A nanobody against an Enterobacterales plasmid stabilization protein

The target was a plasmid stabilization system protein from Enterobacterales. Its binding site was a helical surface mixing charged and aromatic side chains, bordered by the N-terminal strand. Nothing here was measured experimentally; structures and effects on binding alike were computational predictions.

Target sequence: MTATVRWERQAIADREDIYRYLYLNAGLEVANATDDKFAAAVALLETTPEAGVSIGKSGERRKLVLARLPFILVYALKRHSGDVHILRLLHTARDVSARYRSR

Starting nanobody sequence: EVQLQASGGGLVQPGGSLRLSCAASGITLSNKRTSWYRQAPGKQREVVATIFLSRFKTYQDSVEGRFTISRDMAKNTVYLQMNSLKPEDTAVYFCNARDVGPGGPSYWGQGTQVTVSS

Folding the sequences together gives this model.
């Protein structure tokens, strides 16, 4: 049983920003390899949509800390449809600027 | 059915140029991360150039300034213009497309051989 996972527009922008940052600071191999790991995280959520930790009382919003990467996926699990909507892709708290990046 | 068809490889002298093409059918490249990879005998496949979605272009250090990745959306085709070719560029070249939206599969083209020798 798999869930449909979609990236919302802001999450796509987050992903592009991370890709650009990694390319400029660590090179193409690292940027592509890291972006592949974001795709792997989506595959996890397709099979295990409740893998992230619930944030809030409704149980609808969740965060998933990506193993061995300094990134968090923030997503909504739509109870009625079972769909997953990726809302943000954020650097961990260790990157202070990422906590306050964009609106 | 999704197909990526890579072409344009061949034998060329050092300092020469080749243009690789990868025509896509069954998918639209505008919403994809599209990359060229290469694999020399006995080595691991490595990424050479990428267009992230429609506009951000990236290159491996060893090819920057010599190779240019581009896309023609009317033809749904990605290109790799390779100039100032060196023997170390000898490899099988592959195109790859990956969705940036849903976590769907990546798509690979069949490889095209590039040989740079005197």
């Amino acid at each position: 049983m798999t869930a449909t996972v979609r990236w919302e527009r802001q999450a796509i922008a987050d992903r592009e920003d991370i890709y650009r940052y990694l390319y400029l600071n660590a090179g193409l191999e690292v940027a592509n390899a890291t972006d592949d790991k974001f795709a792997a995280a989506v595959a996890l959520l397709e099979t295990t949509p409740e893998a992230g930790v619930s944030i809030g009382k409704s149980g609808e919003r969740r965060k998933l800390v990506l193993a061995r990467l300094p990134f968090i996926l923030v997503y909504a699990l739509k109870r009625h449809s079972g769909d997953v909507h990726i809302l943000r892709l954020l650097h961990t708290a260790r990157d202070v600027s990422a906590r306050y990046r964009s609106r | 059915e999704v197909q990526l068809q890579a072409s344009g490889g061949g034998l060329v002298q050092p300092g020469g140029s080749l243009r690789l093409s990868c025509a896509a059918s069954g998918i639209t490249l505008s919403n994809k991360r599209t990359s060229w990879y290469r694999q020399a005998p006995g080595k691991q496949r490595e990424v050479v150039a990428t267009i992230f979605l429609s506009r951000f272009k990236t290159y491996q250090d060893s090819v920057e300034g010599r190779f240019t990745i581009s896309r023609d959306m009317a033809k749904n085709t990605v290109y790799l213009q390779m100039n100032s070719l060196k023997p170390e560029d000898t490899a099988v070249y592959f195109c790859n497309a990956r969705d940036v939206g849903p976590g769907g599969p990546s798509y690979w083209g069949q490889g095209t051989q590039v040989t740079v020798s005197s």

Numbering runs sequentially along each chain, without an antibody scheme. Substitutions were always in the binder, and each mutant was built on and compared with the template, the best design up to that point.

The first mutant, F52L, changed a CDR2 phenylalanine that lay against target Arg15, Glu16, Tyr19 and Asp35. It was expected to enhance affinity and became the template. Leucine kept only Glu16 and Tyr19, while the backbone of binder Leu53 gained a hydrogen bond to Glu16. The smaller side chain probably let the loop settle against the helix.

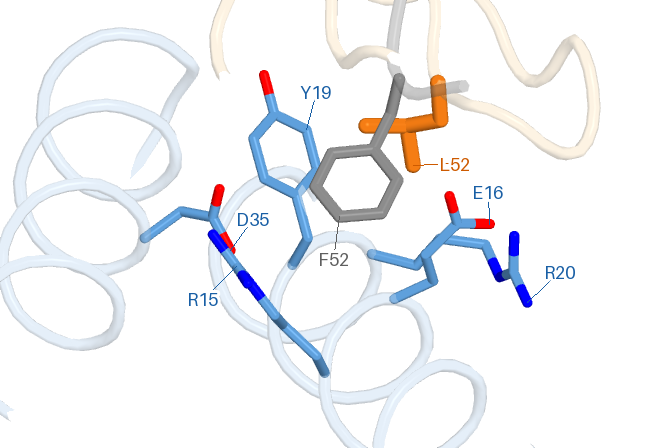
F52L near target Arg15, Glu16, Tyr19 and Asp35, with the old side chain gray, the new one orange and target residues blue. Only one of the repeated predictions is pictured each time, with dashes for its possible hydrogen bonds; the discussion ignores those that don't recur across predictions.

Next came L52K, Y59T and G103L. Leu52 packed against target Glu16 and Tyr19, the backbone of CDR2 Tyr59 bonded to target Tyr23, and CDR3 Gly103 grazed target Val42 and Glu46. This was expected to be a far weaker binder. No reliable pose emerged, though burying a lysine charge at a packing position was one plausible cost.

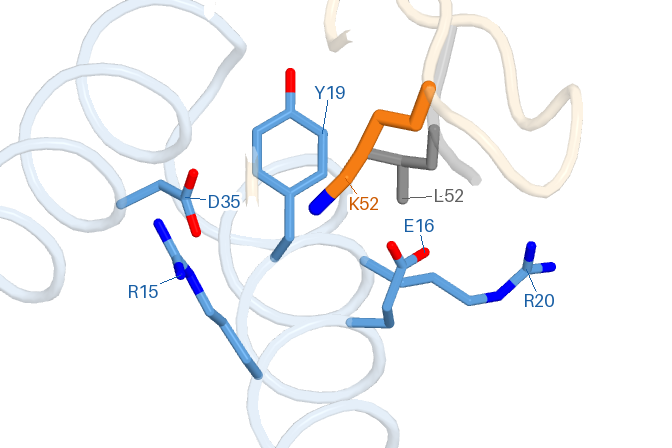
L52K with target Arg15, Glu16, Tyr19 and Asp35.

G101V and P102V altered CDR3, where the glycine skimmed target Trp7 and the proline rested on target Val5. The pair was expected to enhance affinity greatly and was carried forward. Binder Val101 and Gly103 now made backbone-to-backbone hydrogen bonds with Trp7 and Val5, respectively, while Val102 made only light contact. Valine favors extended backbone, so the substitutions together probably helped the loop pair with the target's strand.

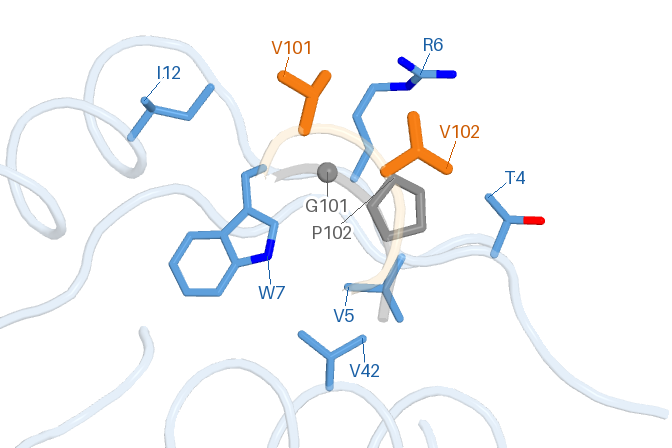
G101V and P102V beside target Val5, Arg6 and Trp7.

Y59F and R98Y changed Tyr59, backbone-bonded to target Tyr23, and CDR3 Arg98, which formed a salt bridge with target Asp36 and touched Ala39. Affinity was expected to fall. Phe59 kept its bond, and Tyr98 hydrogen-bonded to target Arg15 and the Ala39 backbone, but these neutral contacts apparently did not replace the charge pair.

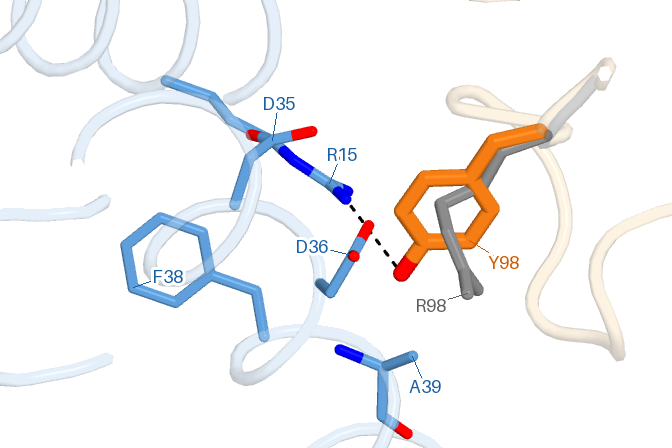
R98Y among target Arg15, Asp36 and Ala39.

In CDR3, V100T replaced a valine lying against target Arg15, and G104R a glycine with no steady contact. A weaker binder was expected. Thr100 only brushed the target, Arg104 found no partner, and the bond from binder Gly103 to target Val5 disappeared, suggesting disturbed strand pairing.

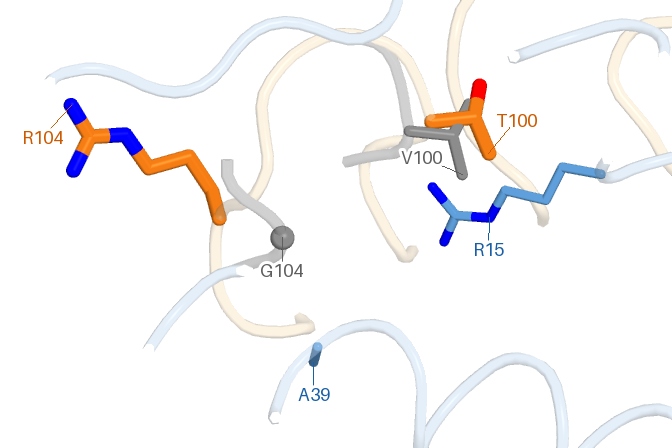
V100T and G104R, with target Arg15 and Ala39.

L53P, T58N and Y59L all fell in CDR2. The backbones of Leu53 and Tyr59 bonded to target Glu16 and Tyr23, respectively, and Thr58 packed against target Tyr19 and Tyr23. The combination was expected to reduce affinity. Asn58 and Leu59 kept the old contacts, whereas proline, lacking an amide hydrogen, lost the Glu16 bond. No substitution could be singled out.

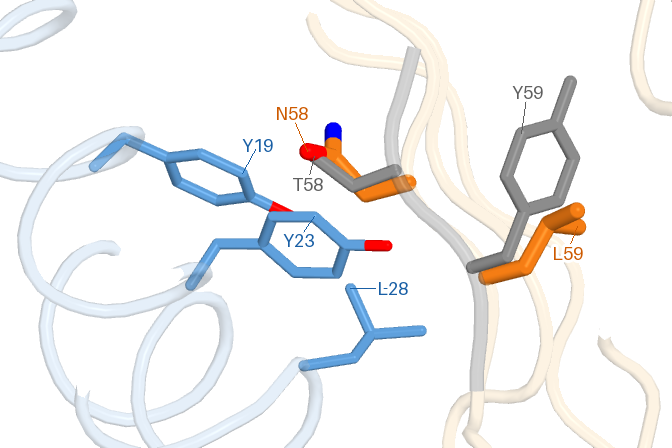
T58N and Y59L near target Tyr19, Tyr23 and Leu28.

L53P was then paired with V100T, changing residues that had contacted target Glu16 and Arg15, respectively. Expected affinity was essentially unchanged, and the template stayed. Both contacts faded, so neither seemed essential. In hindsight, this cast suspicion on G104R and the substitutions at 58 and 59 in the preceding mutants.

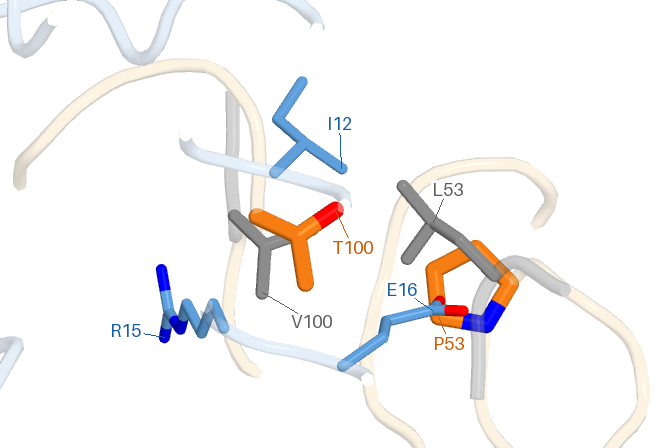
L53P and V100T with target Ile12, Arg15 and Glu16.

R33G, L53K and Y59L combined the two backbone-bonding CDR2 positions with CDR1 Arg33, which bridged target Asp35 and Asp36. The mutant was expected to reduce affinity sharply. Both backbone bonds survived, but Gly33 had no steady contact, the pose shifted, and binder Ser35 and Tyr37 lost their hydrogen bonds to target Asn32. The arginine had probably anchored this region.

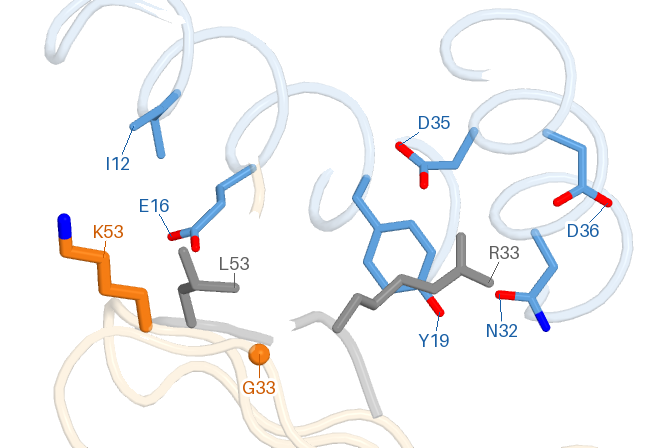
R33G and L53K with target Glu16, Asn32, Asp35 and Asp36.

R33H and T58F replaced that same arginine and the threonine against target Tyr19 and Tyr23. This was expected to be a weaker binder. His33 bonded to target Glu16 instead of the aspartates, Phe58 added contact with target Arg20, and binder Arg98 reached Asp35 but came close to the like-charged target Arg15. Histidine, shorter and mostly neutral, seemed a poor stand-in for arginine.

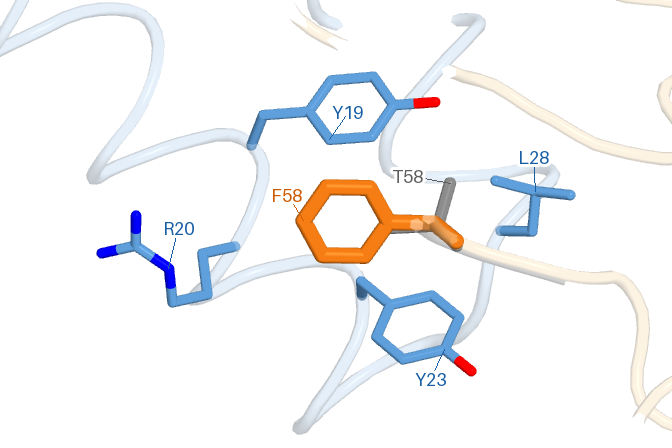
T58F against target Tyr19, Arg20 and Tyr23.

With R33L, L52P and Y59H, the substitutions fell on partners of the target's aspartate pair, its Glu16 and Tyr19, and its Tyr23, respectively. A large loss of affinity was expected. The complex could not be modelled confidently, although leucine cannot form salt bridges and proline might have distorted CDR2.

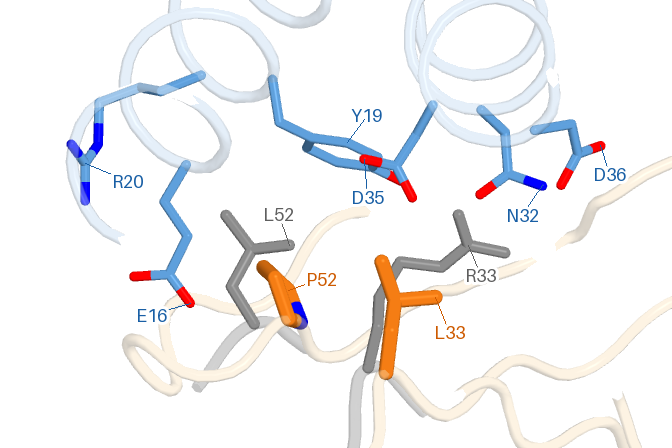
R33L and L52P near target Glu16, Tyr19, Asp35 and Asp36.

V100Y, V101W and G103R changed Val100, against target Arg15, and the two residues backbone-bonded to target Trp7 and Val5. They were expected to reduce affinity. Tyr100 packed on target Ile12 and Arg15, and Arg103 formed a salt bridge with target Glu46, but both strand bonds were gone. Backbone pairing apparently mattered more than the added side-chain contacts.

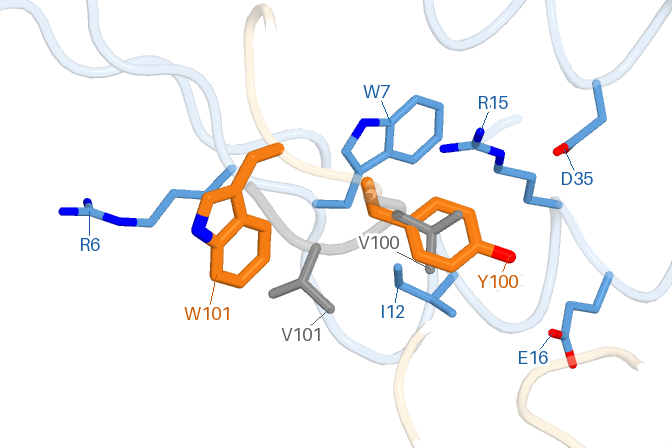
V100Y and V101W near target Trp7, Ile12 and Arg15.

S54T, Y59D and R98W involved CDR2 Ser54, whose backbone and side chain bonded to target Glu16, and the partners of target Tyr23 and Asp36. The expectation was a much weaker binder. Without a dependable pose the cause stayed uncertain, though the Arg98 charge had again been removed.

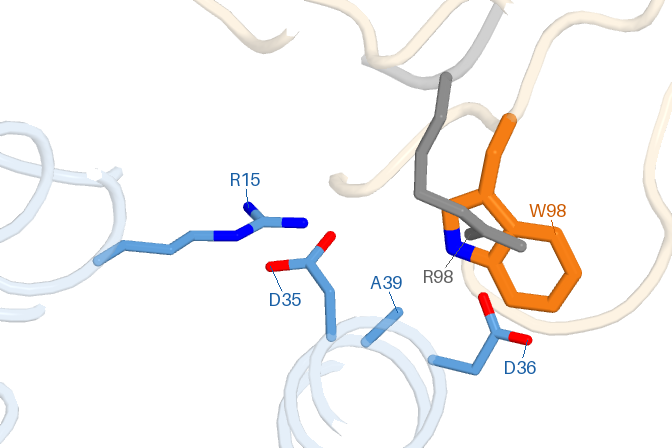
R98W with target Arg15, Asp35, Asp36 and Ala39.

R33H returned alongside L52F, replacing the arginine on the target's aspartates and the leucine on its Glu16 and Tyr19. Affinity was expected to drop steeply. Phe52 touched the same residues, His33 lay against Glu16, and binder Ser35 and Tyr37 lost their bonds to target Asn32. Losing the salt bridges probably compounded a return to the less favored phenylalanine.

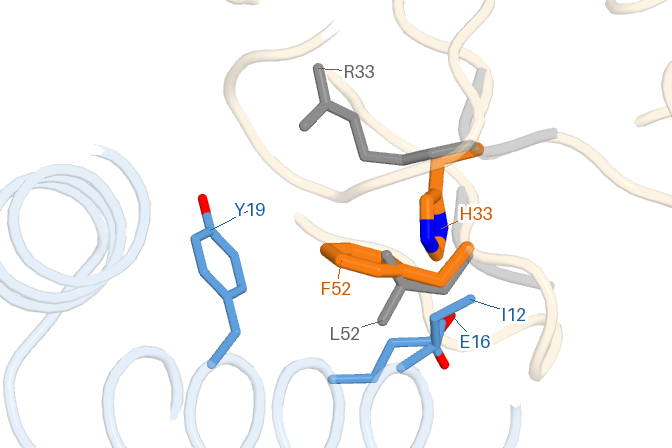
R33H and L52F near target Ile12, Glu16 and Tyr19, with the old binder laid onto the new pose.

Y59L alone changed the tyrosine whose backbone bonded to target Tyr23. It was expected to leave affinity about the same and was not retained. The bond persisted, as suited a contact needing no particular side chain. This made T58N the likelier liability in the earlier CDR2 triple mutant, though its contacts did not show why.

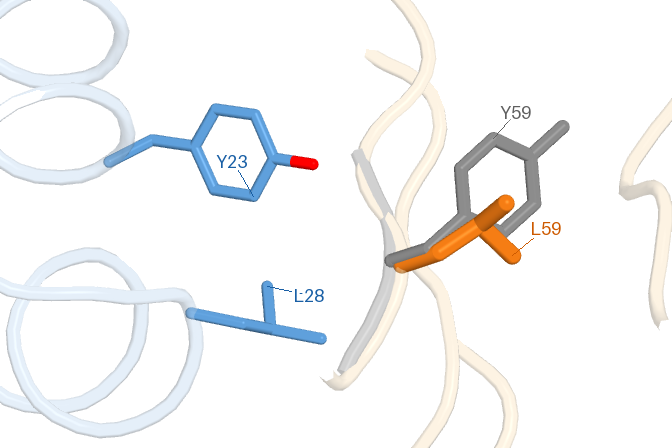
Y59L beside target Tyr23 and Leu28.

S106D replaced a CDR3 serine that had no steady contact with the target. No appreciable change in affinity was expected. The aspartate likewise found no partner, and the template stood.

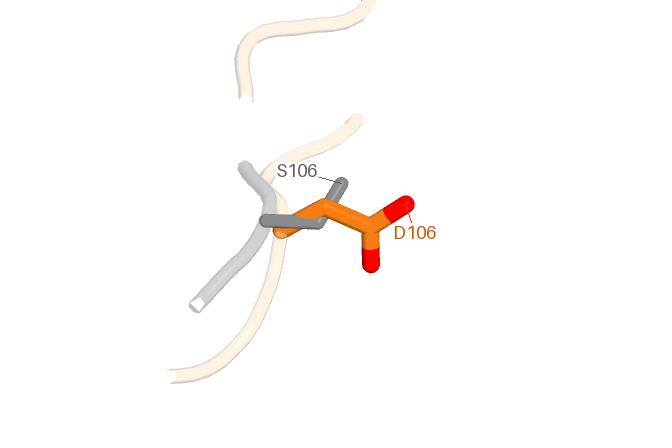
S106D, with no target residue close enough to be drawn.

In CDR2, T50F and F56E replaced a threonine hydrogen-bonded to target Tyr19 and Asn32 and a phenylalanine against target Arg20 and Tyr23. The pair was expected to be a far weaker binder. Phe50 packed on both tyrosines without hydrogen bonding, Glu56 scarcely reached Arg20, and binder Arg33 traded target Asp36 for Glu16. Bulk at 50 and lost aromatic packing at 56 could both have displaced the interface.

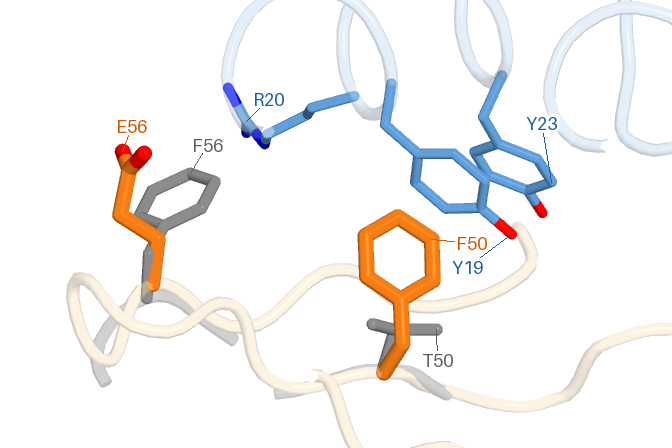
T50F and F56E near target Tyr19, Arg20 and Tyr23, with the old binder laid onto the new pose.

T58S trimmed the threonine lying against target Tyr19 and Tyr23. Expected affinity held level, so the template remained. Serine hydrogen-bonded to Tyr19 and still touched Tyr23, suggesting that the methyl group was dispensable.

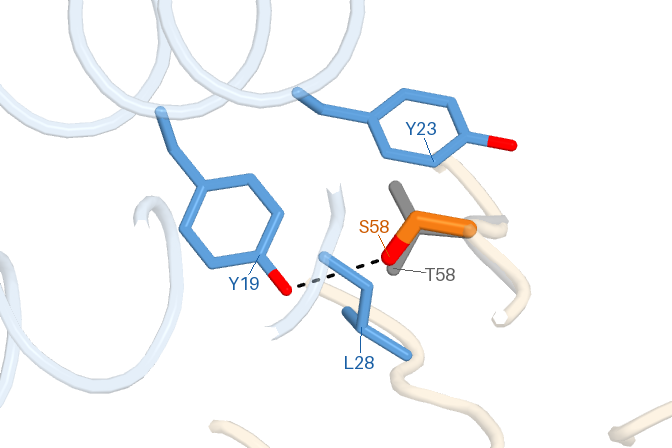
T58S with target Tyr19, Tyr23 and Leu28.

V102W enlarged a valine that only grazed target Thr4, Val5 and Arg6. It was expected to bind about as well as the template and was set aside. Tryptophan packed on Thr4 and Arg6, but this contact, perhaps too exposed, brought no evident benefit.

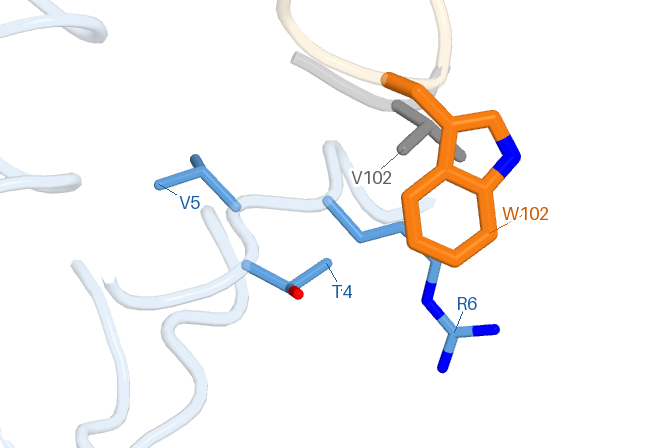
V102W against target Thr4, Val5 and Arg6.

T58A, Y59L and P105R changed the threonine on target Tyr19 and Tyr23, the tyrosine backbone-bonded to Tyr23, and a CDR3 proline without steady contact. The mutant was expected to be a stronger binder and became the template. Ala58 touched only Tyr23, Leu59 kept its bond, and Arg105 had no steady partner, while binder Val101 and Val102 gained packing on target Ile12 and Arg6. CDR3 may have seated better, but the credit could not be assigned to one substitution.

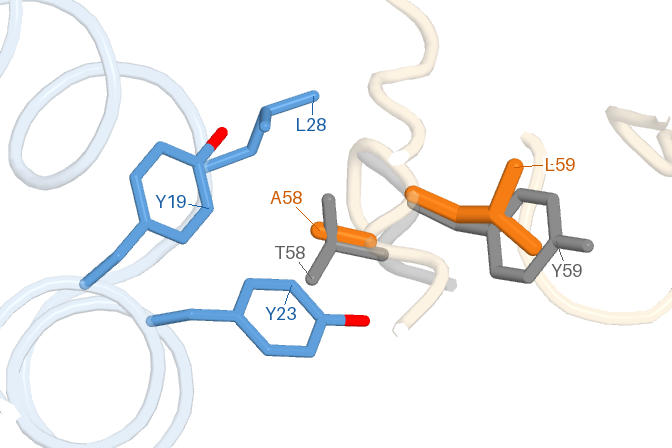
T58A and Y59L near target Tyr19, Tyr23 and Leu28.

That mutant was the best overall, carrying F52L, T58A, Y59L, G101V, P102V and P105R. Its interface was modelled confidently, and it was expected to be a far stronger binder than the starting nanobody.

Final sequence: EVQLQASGGGLVQPGGSLRLSCAASGITLSNKRTSWYRQAPGKQREVVATILLSRFKALQDSVEGRFTISRDMAKNTVYLQMNSLKPEDTAVYFCNARDVVVGGRSYWGQGTQVTVSS

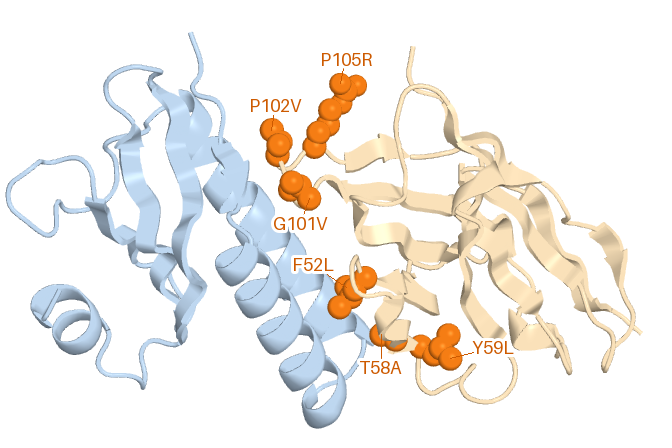
The final complex, with the target pale blue, the binder pale orange and side chains that differ from the start as orange spheres.

The predictions favored arginines at binder positions 33 and 98, facing the target's Asp35 and Asp36. Every mutant lacking either fared worse, although neither was changed alone. They also favored an extended CDR3, with valines at 101 and 102 and glycine at 103, pairing through its backbone with target Val5 and Trp7.

Along the target's helices, the favored binder had leucine rather than phenylalanine at 52, small polar Thr50 and framework Tyr37 bonding to target Asn32, Ser54 bonding to target Glu16, and aromatic Phe56 against target Arg20 and Tyr23. Position 58 did best when small, while 59 contributed through its backbone and accepted leucine. The predictions argued against removing the arginine charges, crowding position 50, or trading the CDR3 backbone bonds for bulky side-chain contacts.